The target is a leucine-binding protein domain-containing protein from Gammaproteobacteria.

Target sequence: MRLRAISWFCGLALGANAAFALEVELAYIGDAADADYSGVSQGLEEANLQGQFLGQRYRLTSFAPGEIDRAVGGKAAVLLAALGDSELIQLGELAPGRAVFDLGSESDTLRARCLPNLLHILPSTRMKADALTQWQRLHPESRAQVHAWHPNFTKYAAEQLNRRYRKAQGRDMDDRAWAGWAAVKMVADSVARLGTAEPTPLLDYLKTDLAFDGQKGVTMSFQKNGQLRQMLLIVEGPRIVGEAPVKGVVDPTDLDSLGPVDCGTSR

Starting minibinder: KKEYEKEVEEIRKRFKRLSKKFKTDEAQYILNSFKSNIEWKYKNAVNLKKAVKKFKKALKDFEEVEEAKQ

In silico complex, binder last:
Amino acid sequence: MRLRAISWFCGLALGANAAFALEVELAYIGDAADADYSGVSQGLEEANLQGQFLGQRYRLTSFAPGEIDRAVGGKAAVLLAALGDSELIQLGELAPGRAVFDLGSESDTLRARCLPNLLHILPSTRMKADALTQWQRLHPESRAQVHAWHPNFTKYAAEQLNRRYRKAQGRDMDDRAWAGWAAVKMVADSVARLGTAEPTPLLDYLKTDLAFDGQKGVTMSFQKNGQLRQMLLIVEGPRIVGEAPVKGVVDPTDLDSLGPVDCGTSR
Amino acid sequence: KKEYEKEVEEIRKRFKRLSKKFKTDEAQYILNSFKSNIEWKYKNAVNLKKAVKKFKKALKDFEEVEEAKQ
Repeated sequence: MRLRAISWFCGLALGANAAFALEVELAYIGDAADADYSGVSQGLEEANLQGQFLGQRYRLTSFAPGEIDRAVGGKAAVLLAALGDSELIQLGELAPGRAVFDLGSESDTLRARCLPNLLHILPSTRMKADALTQWQRLHPESRAQVHAWHPNFTKYAAEQLNRRYRKAQGRDMDDRAWAGWAAVKMVADSVARLGTAEPTPLLDYLKTDLAFDGQKGVTMSFQKNGQLRQMLLIVEGPRIVGEAPVKGVVDPTDLDSLGPVDCGTSR
Repeated sequence: KKEYEKEVEEIRKRFKRLSKKFKTDEAQYILNSFKSNIEWKYKNAVNLKKAVKKFKKALKDFEEVEEAKQ
């Protein structure tokens, strides 16, 4: 007999009329069946766990992929988008000065546009290629895959995140779920540090001053092109066999060794 | 910043104590998030008087909530 685990935390743990000094609205645009949404949902629950003690409440409104105008017309402090390139460009142009977290695209072409409010959370195709190239200098026969996250990753408190996610979401965290989680965690950390959720100050902080752990052991930040600098996992079958930047090939803390670091290539 | 060094150290000691006492993944997540926030504010000298007051209260409220679950 399964007990329904209704979260009573807001009703039981907090008194009903606790004053929240800051209401933080988030908008998700994408298919709610995607792992990105499950990751965003996990991050939201965790943001509210800490927020109850800091006078902050996070709310999420979900929009279908075709509802970009409705999402932009709302009051969300940031937009969390699991969309294709053309929809991401549209969203970024319609919401100037408001962070758009790109949870759906690995496209180098999109990143090369350097849209000022697009923040790309998945590793780009070029980053994955660079990671594999570095790995193959030491392991020429390897046919590894490259991932942002893996459910068997246990370092740097990753085991705790994977355990929390399995408990709450009933499945393993993958790259898309990690991206959704990471985006919300970045927002929650930034709002807690700044004491505001106003879109433009928040976007400026994310782009210039963010220091994000992401449970990956290296401090991460955004490049000029909006790409999240991050460590990547080298995976063969079910096993994590390495990390990039690859020790013995480059300095493993040099995250700029993965993917382009500049905005644009024009002279 | 000197004036708040002793108060931030007191808060660090409270984090250490509470982290040993409450071992659930959710409690550890909350405590680590608080620690990250106050350490960032201390490092950057951002509104330390307000931050110290806020986190003393937050840690007290956190402990009360976690003890109620016991």

All structures and binding effects here are model predictions, and experiments might show something different.

The first trial makes two edits on the binder's second helix, Y29D and I30M. Y29 lies against target E46, R164 and K185, hydrogen bonding to the lysine, while I30 touches target L49 and F53. Predicted affinity decreases sharply, so the starting design remains the parent sequence. M30 keeps the old contacts and adds target Q50. D29 forms salt bridges with target R164 and K185 but sits near the negatively charged E46. Repulsion and the lost ring may outweigh those bridges, though the methionine could share the blame.

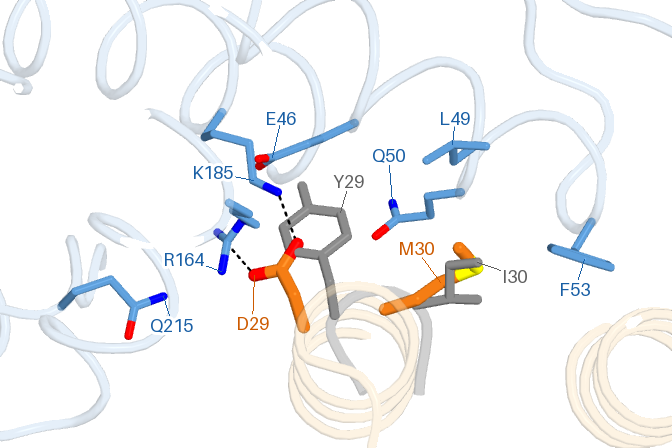
Y29D and I30M near target E46, L49, F53, R164 and K185, with old side chains in gray, new ones in orange and target residues in blue. Each close-up shows one of several predicted models, with close polar atoms joined by dashes; the text counts only contacts that most of the models share.

The next trial, Y29F, removes only the hydroxyl that bonds to target K185. It is predicted to be neutral and is not kept. The ring still rests on target E46, R164 and K185, suggesting that its packing matters more than the hydrogen bond.

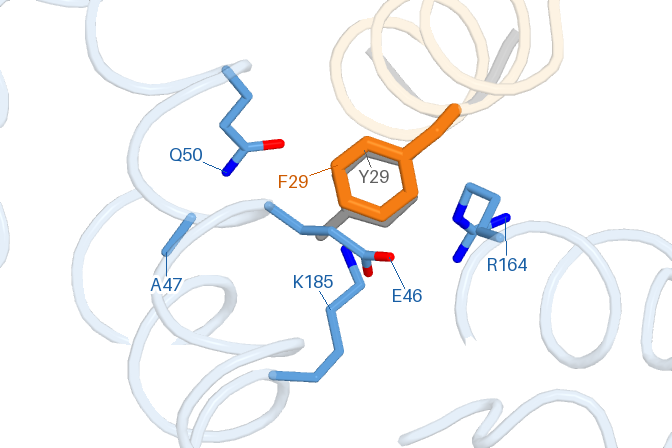
Y29F beside target E46, R164 and K185.

D25P and I30Q come together. Binder D25, also on the second helix, touches target R164 and forms a salt bridge with R163; I30 covers target L49 and F53. Predicted binding is far weaker, and both edits are dropped. Proline only grazes the arginines, and glutamine keeps L49 but loses F53. Either the missing salt bridge or a polar group on a hydrophobic patch could be costly.

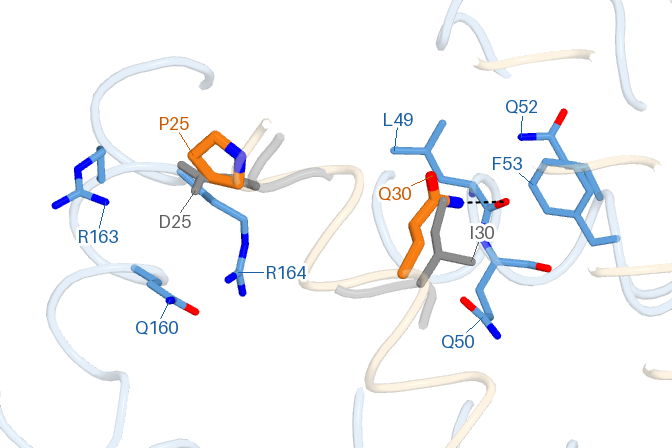
D25P and I30Q with target L49, F53, R163 and R164.

K41W replaces a second-helix lysine that lies along target R193 and hydrogen bonds to the backbone of A192. Predicted affinity is about the same, and the parent sequence stands. Tryptophan keeps the R193 contact without the backbone bond. New hydrogen bonds from binder S33 to target Q50 and binder N37 to target R193 may compensate.

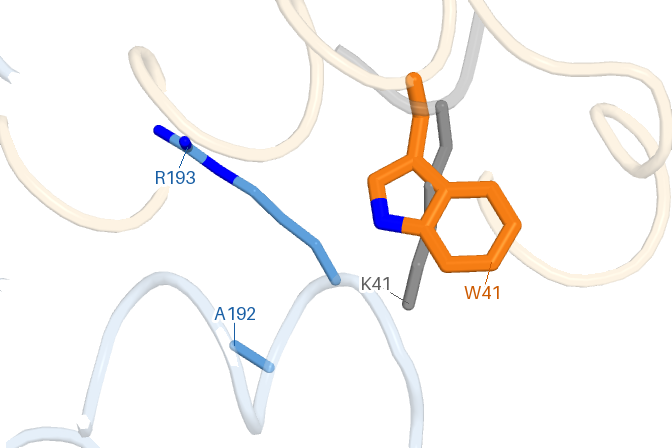
K41W next to target A192 and R193.

On the binder's third helix, V65A trims a side chain touching target F53. The edit is predicted to be neutral and is set aside. Alanine still reaches F53, so valine's extra bulk seems dispensable.

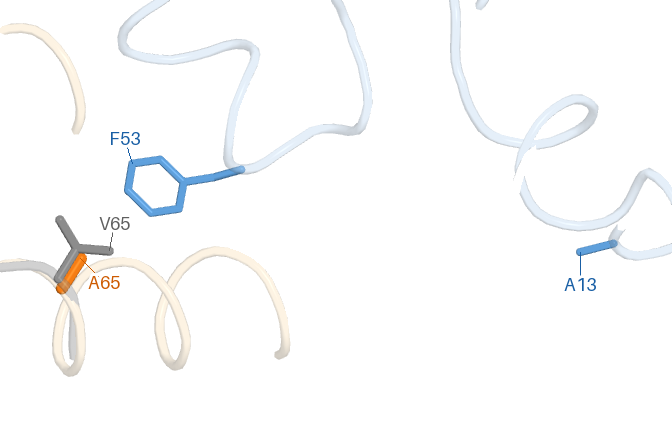
V65A near target F53.

Another trial pairs I30F with F55L. Binder I30 meets target L49 and F53, while F55, on the third helix, meets target L54. The pair is predicted to impair binding and is discarded. F30 trades target L49 for Q50, L55 has no lasting contact, and binder F34 loses its hold on target Q50, F53 and L54. The edits probably disturb a shared hydrophobic cluster, though their effects cannot be separated.

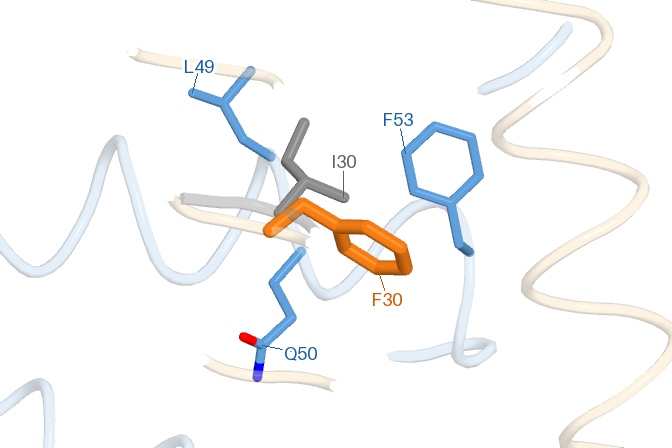
I30F among target L49, Q50 and F53.

K41Y puts a tyrosine where the binder's lysine contacts target A192 and R193. Predicted binding is essentially unchanged, so lysine stays. Tyrosine leans on R193 and hydrogen bonds to the backbone of both target residues. Further bonds appear elsewhere, but a richer network evidently need not bring a gain.

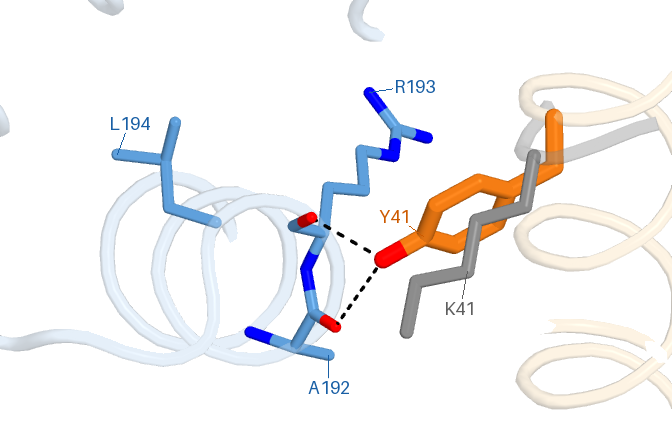
K41Y with target A192, R193 and L194.

F34Y adds a hydroxyl to the second-helix ring that sits against target Q50, F53 and L54. This is predicted to be neutral and is not carried forward. Tyrosine preserves the packing and bonds to the backbone of Q50, while binder S33 loses its bond to target K185. The two changes may cancel.

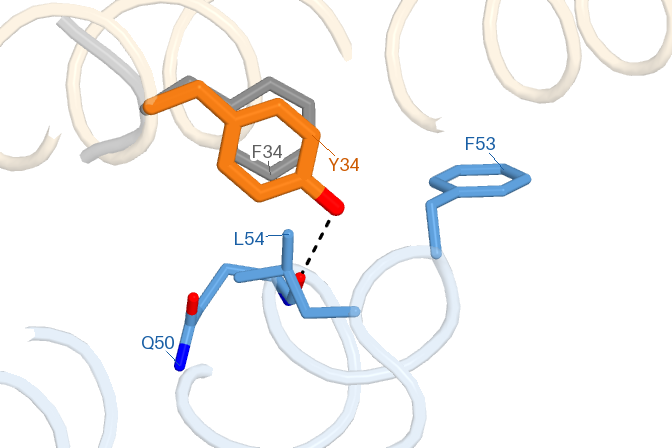
F34Y against target Q50, F53 and L54.

A58Q enlarges a third-helix residue that only brushes target F53 and L54. Predicted affinity decreases, and alanine is retained. Glutamine reaches target L54, but binder F34 and K54 both lose contact with that leucine, and F34 also leaves target Q50. The longer side chain appears to crowd out its neighbors.

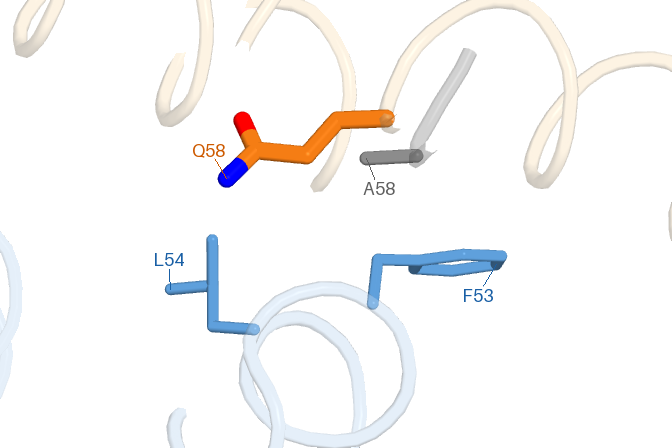
A58Q beside target F53 and L54.

The next trial combines F34L, at the ring touching target Q50, F53 and L54, with D61W, at a third-helix aspartate touching target F53. Together they are predicted to be neutral, leaving the parent sequence as it is. L34 retains only target L54, and W61 rests on F53. The tryptophan might offset the lost packing, or neither edit may matter much.

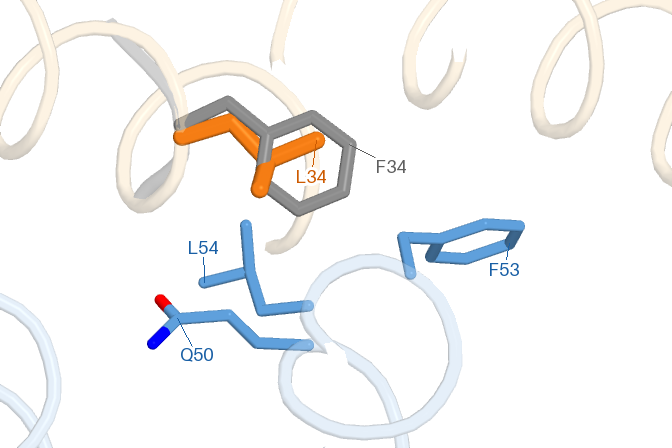
F34L with target Q50, F53 and L54.

K54L changes a third-helix lysine that touches the target's identically numbered L54. The edit is predicted to be beneficial and enters the parent sequence. The new leucine has the same partner, so the gain probably comes from chemistry: a branched, nonpolar side chain suits the target's leucine better than a flexible, charged one.

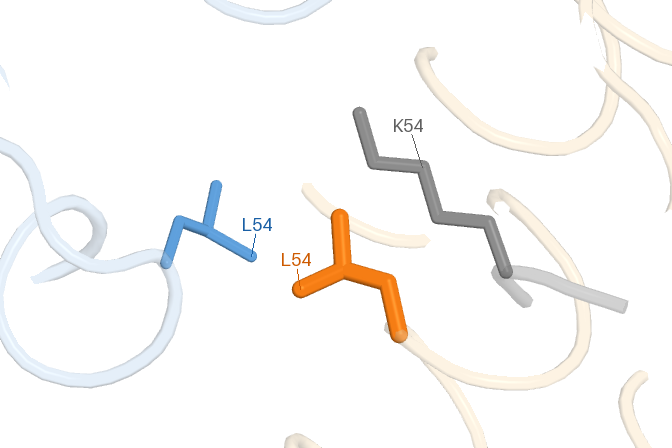
Binder edit K54L opposite target L54.

On this background, I30V shortens the side chain touching target L49 and F53 by one carbon. Predicted affinity increases, and valine is carried forward. It keeps both contacts and adds target Q50. A compact hydrophobic residue may let the helix settle more comfortably against this patch.

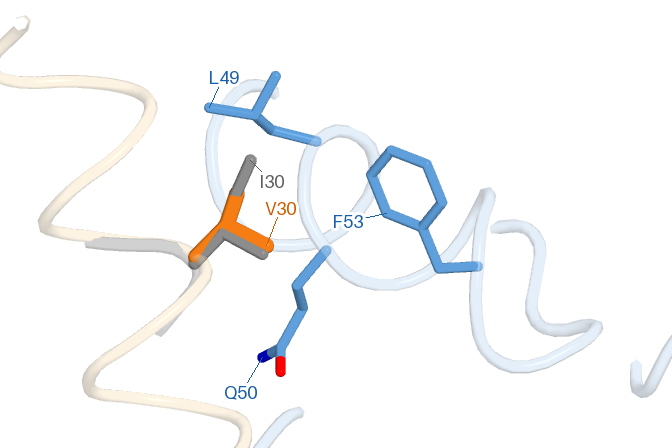
I30V near target L49, Q50 and F53.

L54F swaps the binder's new leucine, which contacts target L54, for an aromatic ring. Predicted binding is weaker, so leucine stays. Phenylalanine touches the same target residue, and the contacts alone do not explain the loss. Since leucine also outperforms lysine, shape may matter alongside hydrophobicity.

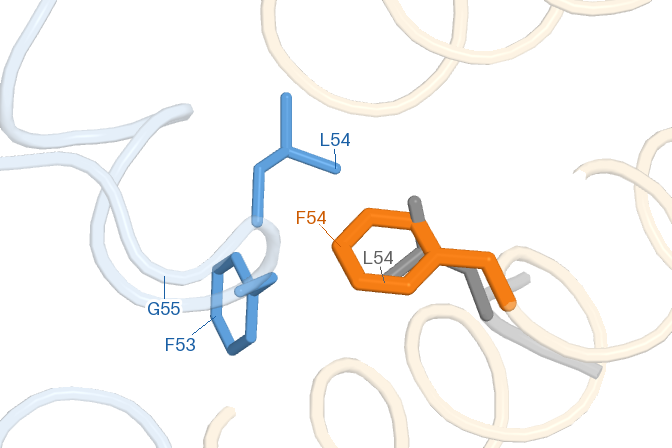
Binder edit L54F with target F53, L54 and G55.

Y29F is now tried on the updated parent sequence, where the tyrosine still touches target E46 and R164 and bonds to K185. Predicted affinity again holds steady, and tyrosine is retained. Phenylalanine keeps the packing without the bond, reinforcing the idea that the hydroxyl is optional.

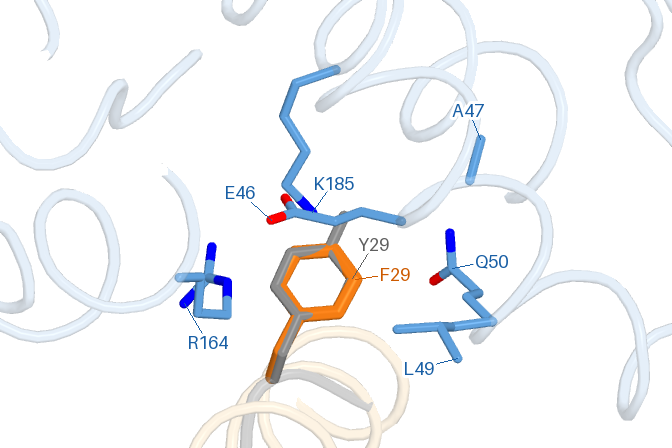
Y29F among target E46, R164 and K185.

N37L and W40D both alter the second helix, where N37 touches target A192 and W40 lies against target R193 and Y205. The combination is predicted to be deleterious and is dropped. L37 contacts A192 and R193, while D40 forms a salt bridge with R193 but loses Y205. Binder K41 also stops packing against R193, and its backbone hydrogen bond shifts there from A192. A salt bridge may be a poor substitute for tryptophan's broad surface, although N37L could contribute too.

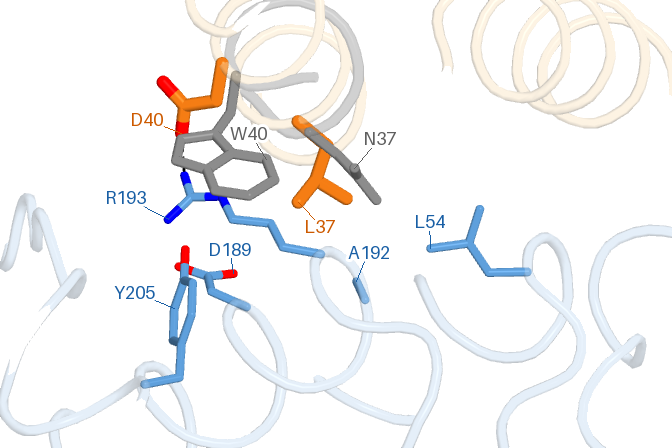
N37L and W40D with target D189, A192, R193 and Y205.

K41N is paired with F55Y. Binder K41 lies along target R193 and bonds to the backbone of A192, while F55 touches target L54. The pair is predicted to improve binding, and both edits are kept. N41 bonds to the backbone of target R193, and Y55 stays on target L54. Nearby, binder N37 gains contact with target D189 and a hydrogen bond to R193, and binder S33 bonds to target Q50. A better polar fit may help, but similar bonds appear in neutral trials, and neither edit is tested alone.

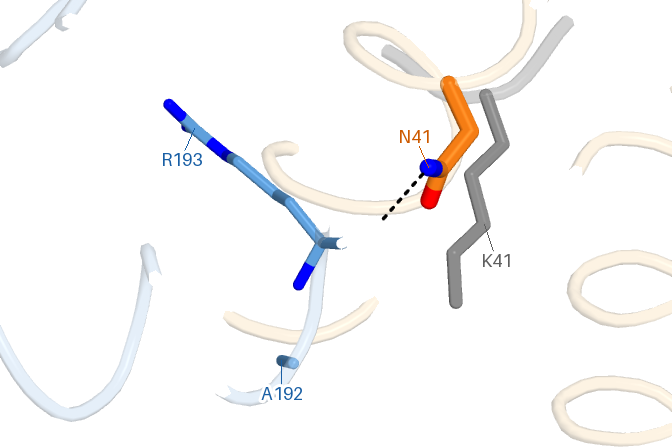
K41N beside target A192 and R193.

The best design overall carries I30V, K41N, K54L and F55Y. Its predicted binding is far stronger than that of the start, and its interface is modelled with confidence.

Final sequence: KKEYEKEVEEIRKRFKRLSKKFKTDEAQYVLNSFKSNIEWNYKNAVNLKKAVKLYKKALKDFEEVEEAKQ

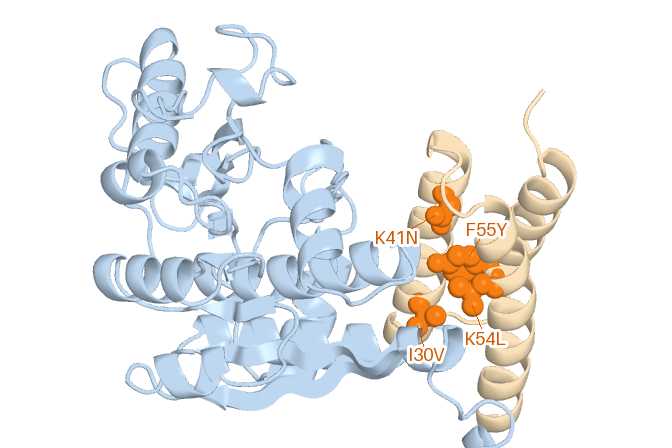
The final complex, with the target in pale blue, the binder in pale orange and side chains that differ from the start as orange spheres.

The predictions favor a binder that fits closely around the target's hydrophobic L49, F53 and L54. On the binder, that means a compact valine at 30, leucine at 54 and a small alanine at 58, with aromatic rings at 34 and 55 in the best design. Position 34 accepts tyrosine as well as phenylalanine, and 65 tolerates alanine.

Around the target's charged residues, the predictions favor a ring at binder 29 against target E46, R164 and K185, with or without a hydroxyl. The best design also keeps binder D25 paired with target R163, and binder W40 across target R193 and Y205. Binder N37 and N41 supply hydrogen bonds around target R193, though position 41 tolerates quite different side chains.

The clearest things to avoid, by these predictions, are glutamine at binder 58 and lysine or phenylalanine at binder 54. Paired edits also caution against larger or polar residues at 30, proline at 25, leucine at 37 or 55, and trading the rings at 29 or 40 for aspartate, even when a salt bridge results.